Minibinder replacements against a Csx1-like HEPN domain protein

The target was the CRISPR system endoribonuclease Csx1-like HEPN domain-containing protein from Spirochaetota.

Target sequence: MANSVKHYLRLLKAELEDLADELGIIDARCRERFEGAEITPYVFQENEALLKKEIDSIRKFSKIVDGIDASLYKNIAELEADLQARSRELIAHFEEPEAVFIFLKRKFDKIRTYLETQET

Starting binder: MKKEEKLIEEVKKAIKEITEYAERALEKAKKKGASEEKLEFIKENLKLYIELLKRTLEEDLEEQ

The predicted pose of the binder on its target:
């Protein structure tokens, strides 16, 4: 139980770095479309600004995860509920936060599924 | 349900959710009289998010 919470947190750190990297790849794709004249300077600048804000938020969330004391949680379900609440709080100031939350929820689901298949 | 089928179903659900979010954002922007460029930003943003979701699915399937 406590070991699975610690394992979850280690996996989450890795997944958050991967998500930030993935958003960086998408940022590069946005720049390619701009350089190829597929989108206007306005569309490019607004998308790049949003993607960078999202990357920064993921990195801030990763630092929050660093500070989590695994011993405070009885199980993975309790941890995930708290992580979801903390992530919503972090992105509450975004005008449209649902995308970041959808990305994070997929990562939470991925880790939970992985650990559930490992506990036989 | 097979592991691969579950991953695909989860991405399909996420794409539906992000698309519905973008549709609501477009409707909200139109009601506020947003410029054509603002509407194109929202549409391009959706395309980028769908690409991200597809890339993460491909990575997840490769890890199997």
């Amino acid at each position: 139980m406590a070991n699975s919470v610690k394992h979850y947190l280690r996996l989450l750190k890795a997944e958050l770095e991967d998500l930030a990297d993935e958003l960086g790849i998408i940022d590069a794709r946005c720049r390619e479309r701009f350089e190829g004249a597929e989108i206007t300077p306005y569309v490019f600048q607004e998308n790049e600004a949003l993607l960078k804000k999202e990357i920064d938020s993921i990195r801030k969330f990763s630092k929050i995860v660093d500070g989590i004391d695994a011993s405070l949680y009885k199980n993975i379900a309790e941890l995930e509920a708290d992580l979801q609440a903390r992530s919503r709080e972090l992105i509450a100031h975004f005008e449209e936060p649902e995308a970041v939350f959808i990305f994070l929820k997929r990562k939470f689901d991925k880790i939970r599924t992985y650990l559930e298949t490992q506990e036989t | 349900m097979k592991k691969e089928e579950k991953l695909i179903e989860e991405v399909k659900k996420a794409i539906k959710e992000i698309t519905e979010y973008a549709e609501r954002a477009l409707e909200k922007a139109k009601k506020k009289g947003a410029s054509e460029e603002k509407l194109e930003f929202i549409k391009e943003n959706l395309k980028l998010y769908i690409e991200l979701l597809k890339r993460t699915l491909e990575e997840d399937l490769e890890e199997q």

All structures and binding outcomes here were computed predictions, not measurements.

Mutant 1. The predicted affinity of E17P came out behind that of the starting design, which remained the incumbent. Proline still touched target I102 from binder helix 1, but neighboring contacts rearranged and binder K6 lost its hydrogen bond to target T113. Proline lacks a backbone amide hydrogen and probably strained the helix.

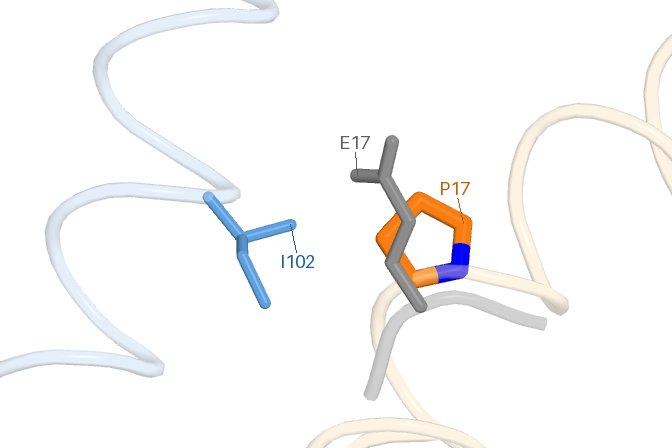
E17P beside target I102, with the old side chain gray, the new one orange and the target blue. Throughout, dashed lines are the polar contacts of just the one model drawn; some don't hold up in repeat predictions, and the text doesn't count them.

Mutant 2. For this binder, T56M was computed to be binding-neutral and was not kept. In helix 2, threonine had touched target E22 and hydrogen-bonded to target R106, whereas methionine only rested against R106. That packing may have offset the lost bond.

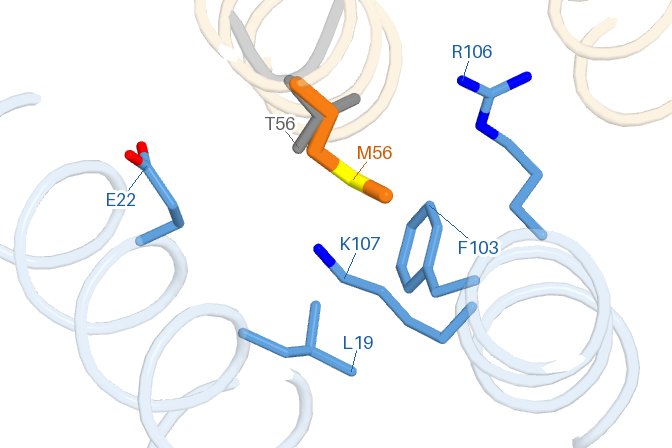
T56M among target L19, E22, F103, R106 and K107.

Mutant 3. E10Q pushed predicted binding upward and became the incumbent. The helix 1 glutamate had no stable partner, but glutamine hydrogen-bonded to target T113 and the backbone of target D109. Removing a negative charge near D109 while adding a hydrogen-bond donor plausibly allowed this approach. Binder E17 also gained a salt bridge to target K105, while binder K28 lost one to target E96.

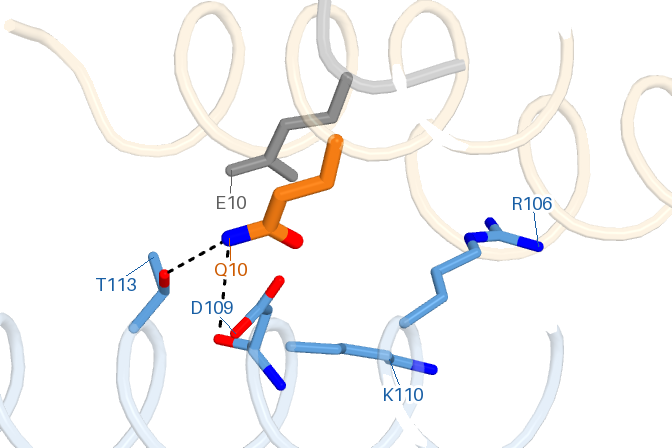
E10Q with target R106, D109, K110 and T113.

Mutant 4. V11T+Y49H looked like an improvement in the model and took over as the incumbent. In helix 1, threonine's hydroxyl turned a packing contact with target R106 into a hydrogen bond, while binder T56 lost its own bond to that arginine. In helix 2, the smaller histidine preserved tyrosine's hydrogen bond to target E54 and contact with target F103, but no longer reached target A99. Neither replacement was tested alone, so the credit could not be divided.

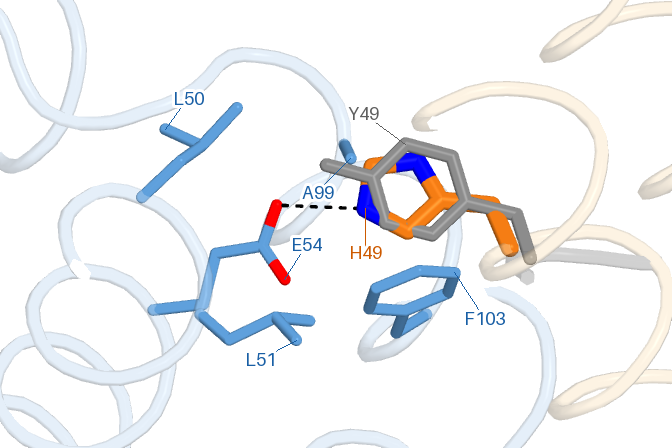
Y49H with target L50, L51, E54, A99 and F103.

Mutant 5. Upon E59D+D60Q, the complex was predicted to form less readily, and the incumbent stayed. Late in helix 2, the shorter D59 escaped the like charge of target E22. However, neutral Q60 gave up the salt bridges to target R106 and K110, and binder E63 lost its bridge to K110 too. These losses probably outweighed any relief from repulsion.

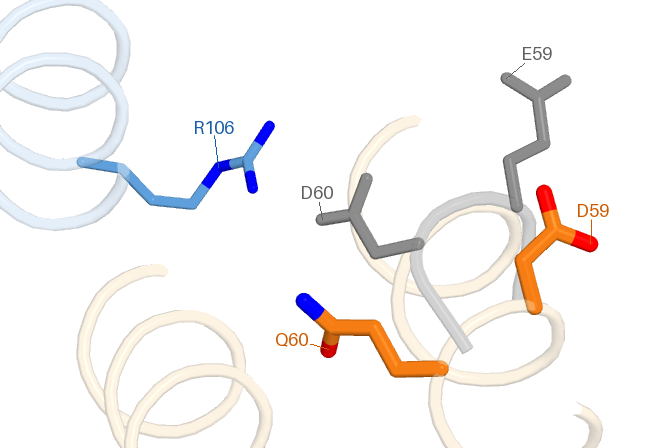
E59D+D60Q near target R106, with the old binder overlaid on the new pose.

Mutant 6. If the binder carried L7F+E37S, its complex was expected to form about as readily, so neither was retained. In helix 1, phenylalanine kept the contact with target K110 and added target T113. In helix 2, serine touched target Y42 as glutamate had. Both sites seemed tolerant, although opposing effects could have canceled.

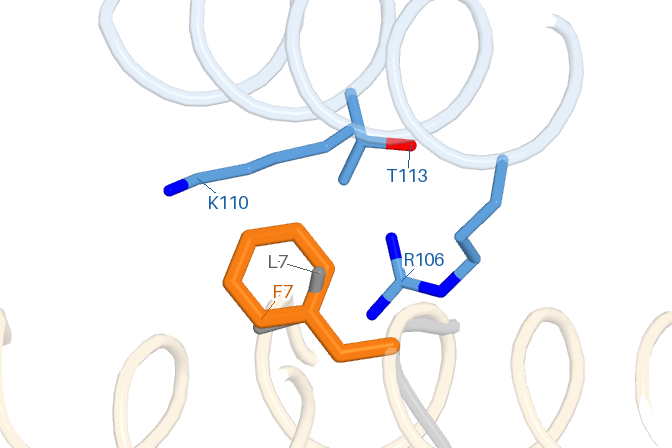
L7F with target R106, K110 and T113.

Mutant 7. The modelled affinity of L7I+I18Y came out far behind the incumbent's. Both lay in helix 1. Isoleucine lost leucine's contact with target K110, and tyrosine took over the site against target A99 and I102. Neighboring binder E17 lost hold of target I102 and K105, suggesting crowding by the larger ring, though L7I may have contributed.

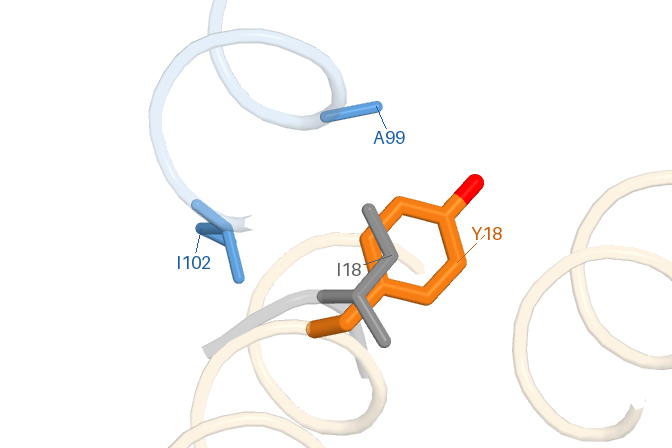
I18Y beside target A99 and I102.

Mutant 8. For this binder, F41Q was predicted to hinder binding severely. The helix 2 phenylalanine had lain against target E46, N47 and L50. With glutamine, the binder docked differently, and that position met target R33 and F34 instead. Nonpolar bulk in this region appeared to help fix the orientation.

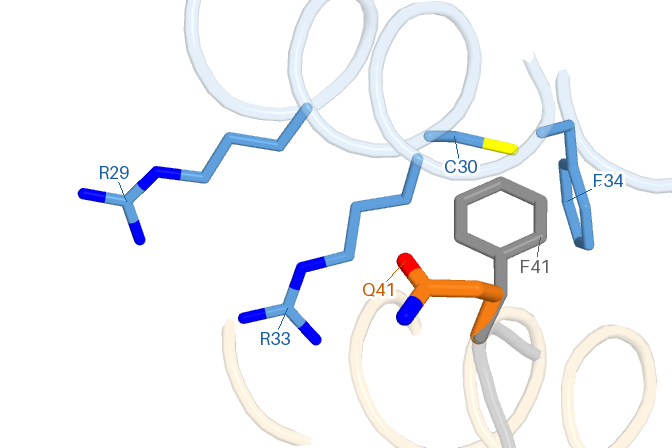
F41Q with target R29, C30, R33 and F34, the old binder superimposed on the new pose.

Mutant 9. E17V+D60Y pushed computed binding sharply downward. The mutant could not be placed reliably on the target, so its contacts were unknown. It lacked both the helix 1 carboxylate that had paired with target K105 and the helix 2 carboxylate that had paired with target R106 and K110, a plausible cause of the drop.

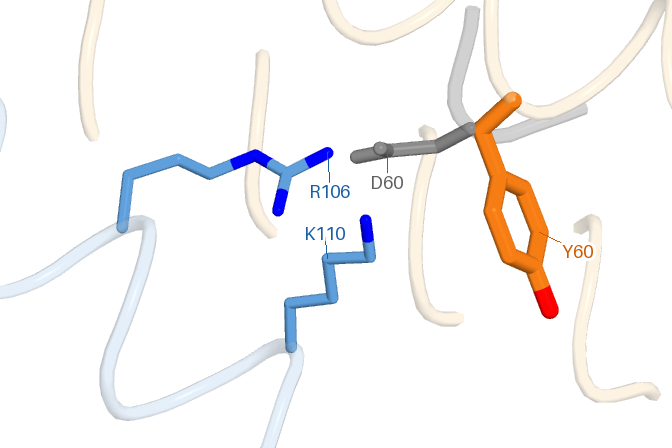
D60Y near target R106 and K110, with the mutant laid onto the earlier design's pose.

Mutant 10. T56L looked like a wash in the prediction and was set aside. The incumbent's threonine only grazed target R106 and K107, while leucine settled against target E22 and K107. Binder E59 also came near target D18, and that repulsion may have offset the added packing.

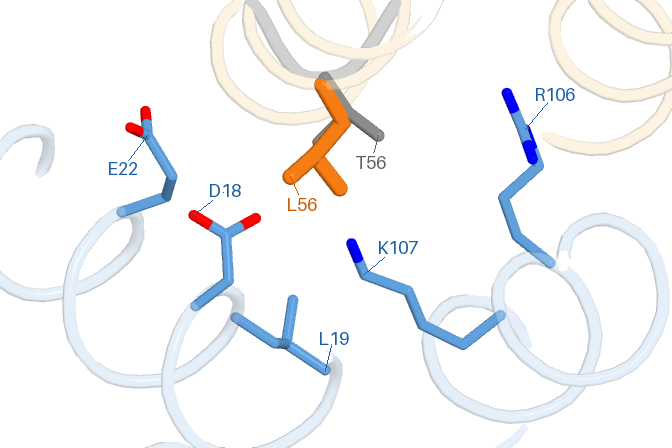
T56L among target D18, L19, E22, R106 and K107.

Mutant 11. Upon Y21F+L48N, the modelled complex formed far less readily. In helix 2, leucine had covered target I26, C30 and N47, of which polar asparagine kept only I26. The binder shifted, position 21 in helix 1 moved from target E98 to L50, and several other helix 1 contacts disappeared. Losing either the hydrophobic leucine or the tyrosine hydroxyl could have been responsible.

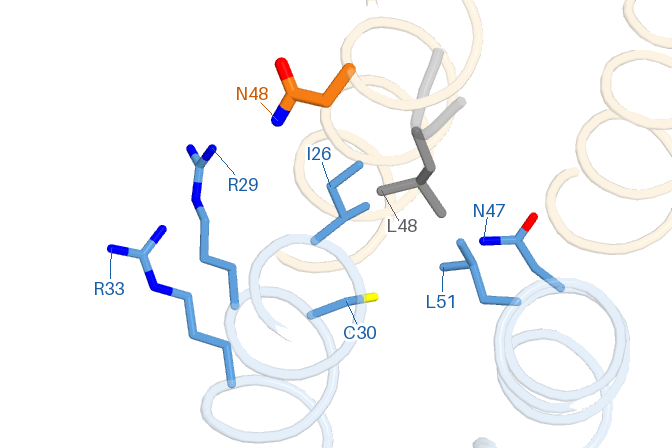
L48N with target I26, R29, C30, R33, N47 and L51.

Mutant 12. If the binder carried Y21N, its complex was expected to form much less readily. Tyrosine had leaned on target E98. Asparagine, in a different binding orientation, touched target L50 and hydrogen-bonded to the backbone of target E46. The full tyrosine side chain probably helped keep helix 1 in place.

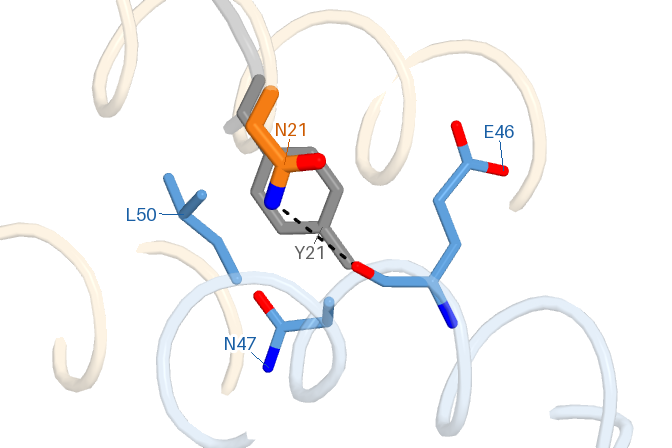
Y21N with target E46, N47 and L50, the old binder overlaid on the new pose.

Mutant 13. The predicted affinity of N45F+L57F fell behind the incumbent's. In helix 2, position 45 traded hydrogen bonds with target N47 for packing against target L50 and A99, while position 57 merely brushed target R106 before and after. The lost hydrogen bonds seemed the likelier cause, but the replacements were not separated.

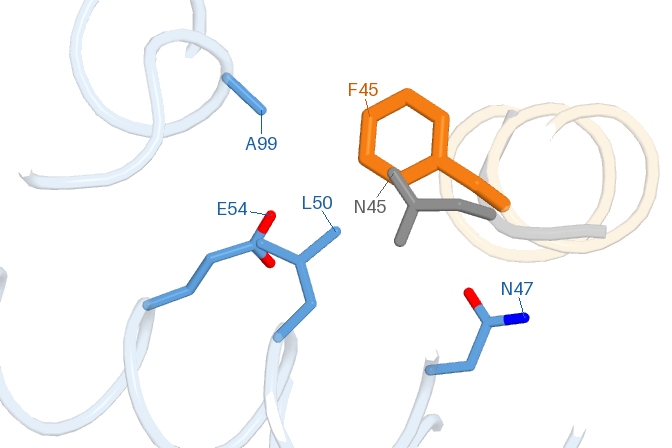
N45F with target N47, L50, E54 and A99.

Mutant 14. For this binder, E17M+L48M greatly hindered predicted binding. No trustworthy complex emerged to explain why. Methionine at 17 could not form a salt bridge with target K105, and at 48 its flexible chain may have fitted target I26 and C30 less well than branched leucine.

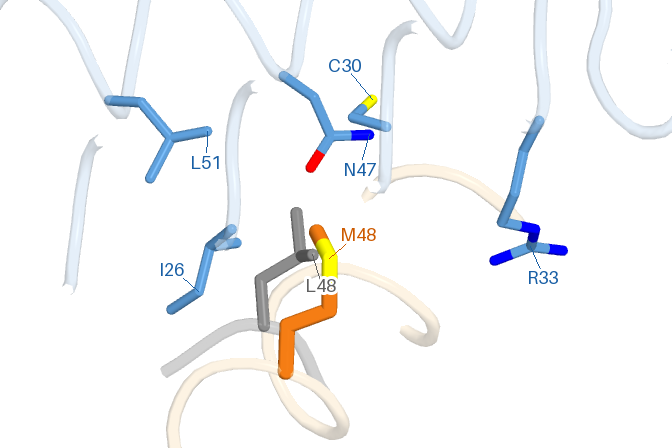
L48M with target I26, C30, R33, N47 and L51.

Mutant 15. F41Q+E44F moved predicted binding essentially nowhere, and the incumbent stood. Binder Q41 lost target L50 but stayed by target E46 and N47. One turn along helix 2, F44 gave up the salt bridge to target R33 and spread across target R33, I39, V43 and N47. Since F41Q alone had been very damaging, E44F evidently compensated, perhaps by supplying a substitute aromatic anchor.

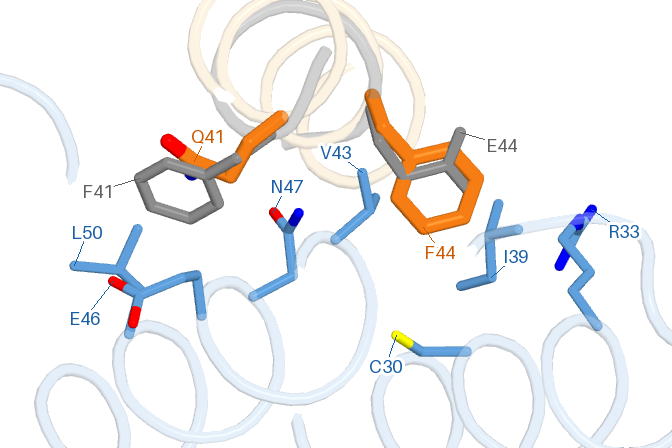
F41Q+E44F with target R33, I39, V43, E46, N47 and L50.

Mutant 16. Q10R+F41W looked like a large step backward in the model. Arginine kept a hydrogen bond to target T113 and formed a salt bridge with target D109, but lost the bond to its backbone and approached positively charged target R112. Tryptophan gained target V43 but left target L50. Repulsion, a poorly fitting ring, or the loss of binder K6 and L7 contacts could each have contributed.

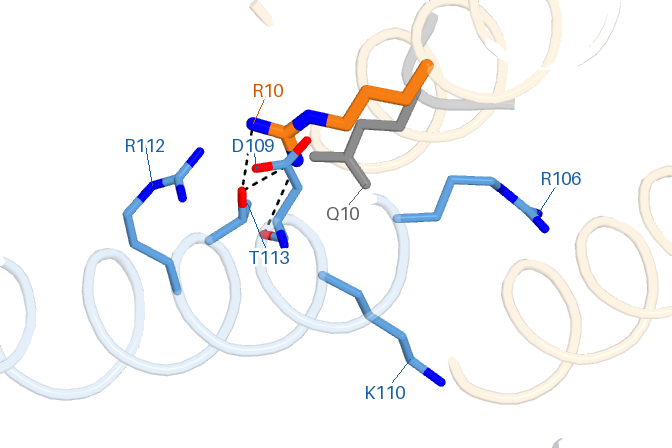
Q10R with target R106, D109, K110, R112 and T113.

Mutant 17. Upon E17D+E59K, the complex was predicted to form about as readily, and the pair was not kept. The shorter aspartate still touched target I102 but lost the salt bridge to target K105. Lysine turned repulsion from target E22 into a salt bridge, so the two effects may have balanced.

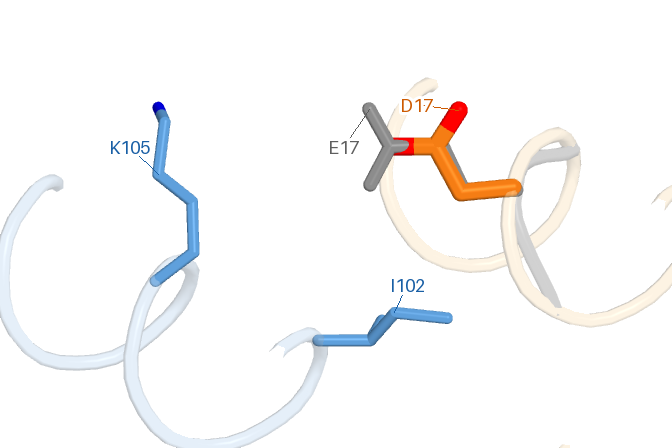
E17D beside target I102 and K105.

The best design overall was mutant 4, carrying E10Q+V11T+Y49H. It was predicted to bind better than the start, with a confidently modelled interface.

Final binder: MKKEEKLIEQTKKAIKEITEYAERALEKAKKKGASEEKLEFIKENLKLHIELLKRTLEEDLEEQ

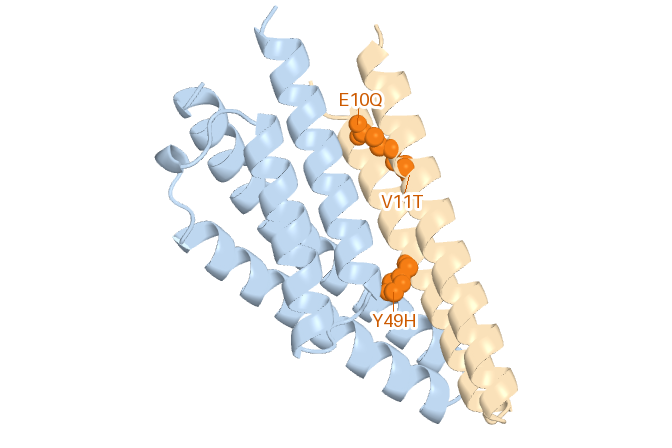
The final complex, with the target pale blue, the binder pale orange and the E10Q+V11T+Y49H side chains as orange spheres.

On binder helix 1, the predictions favored a neutral hydrogen-bonding glutamine at 10, facing target D109 and T113, and tyrosine at 21, against target E98. Binder T11 and H49 were favored as a pair, hydrogen-bonding to target R106 and E54 respectively. On helix 2, an aromatic anchor near target N47 appeared important, supplied by phenylalanine at either 41 or 44. Less directly, the paired replacements supported keeping the binder's aliphatic I18 and L48, polar N45, and acidic E17 and D60 opposite the target's basic K105, R106 and K110. Binder position 56 tolerated larger nonpolar side chains without benefit.

The predictions argued against proline at binder position 17, asparagine at 21, and removing F41 without a substitute ring. With less certainty, they also disfavored arginine at 10, larger rings at 18, 41 or 45, replacing L48, and neutralizing E17 or D60.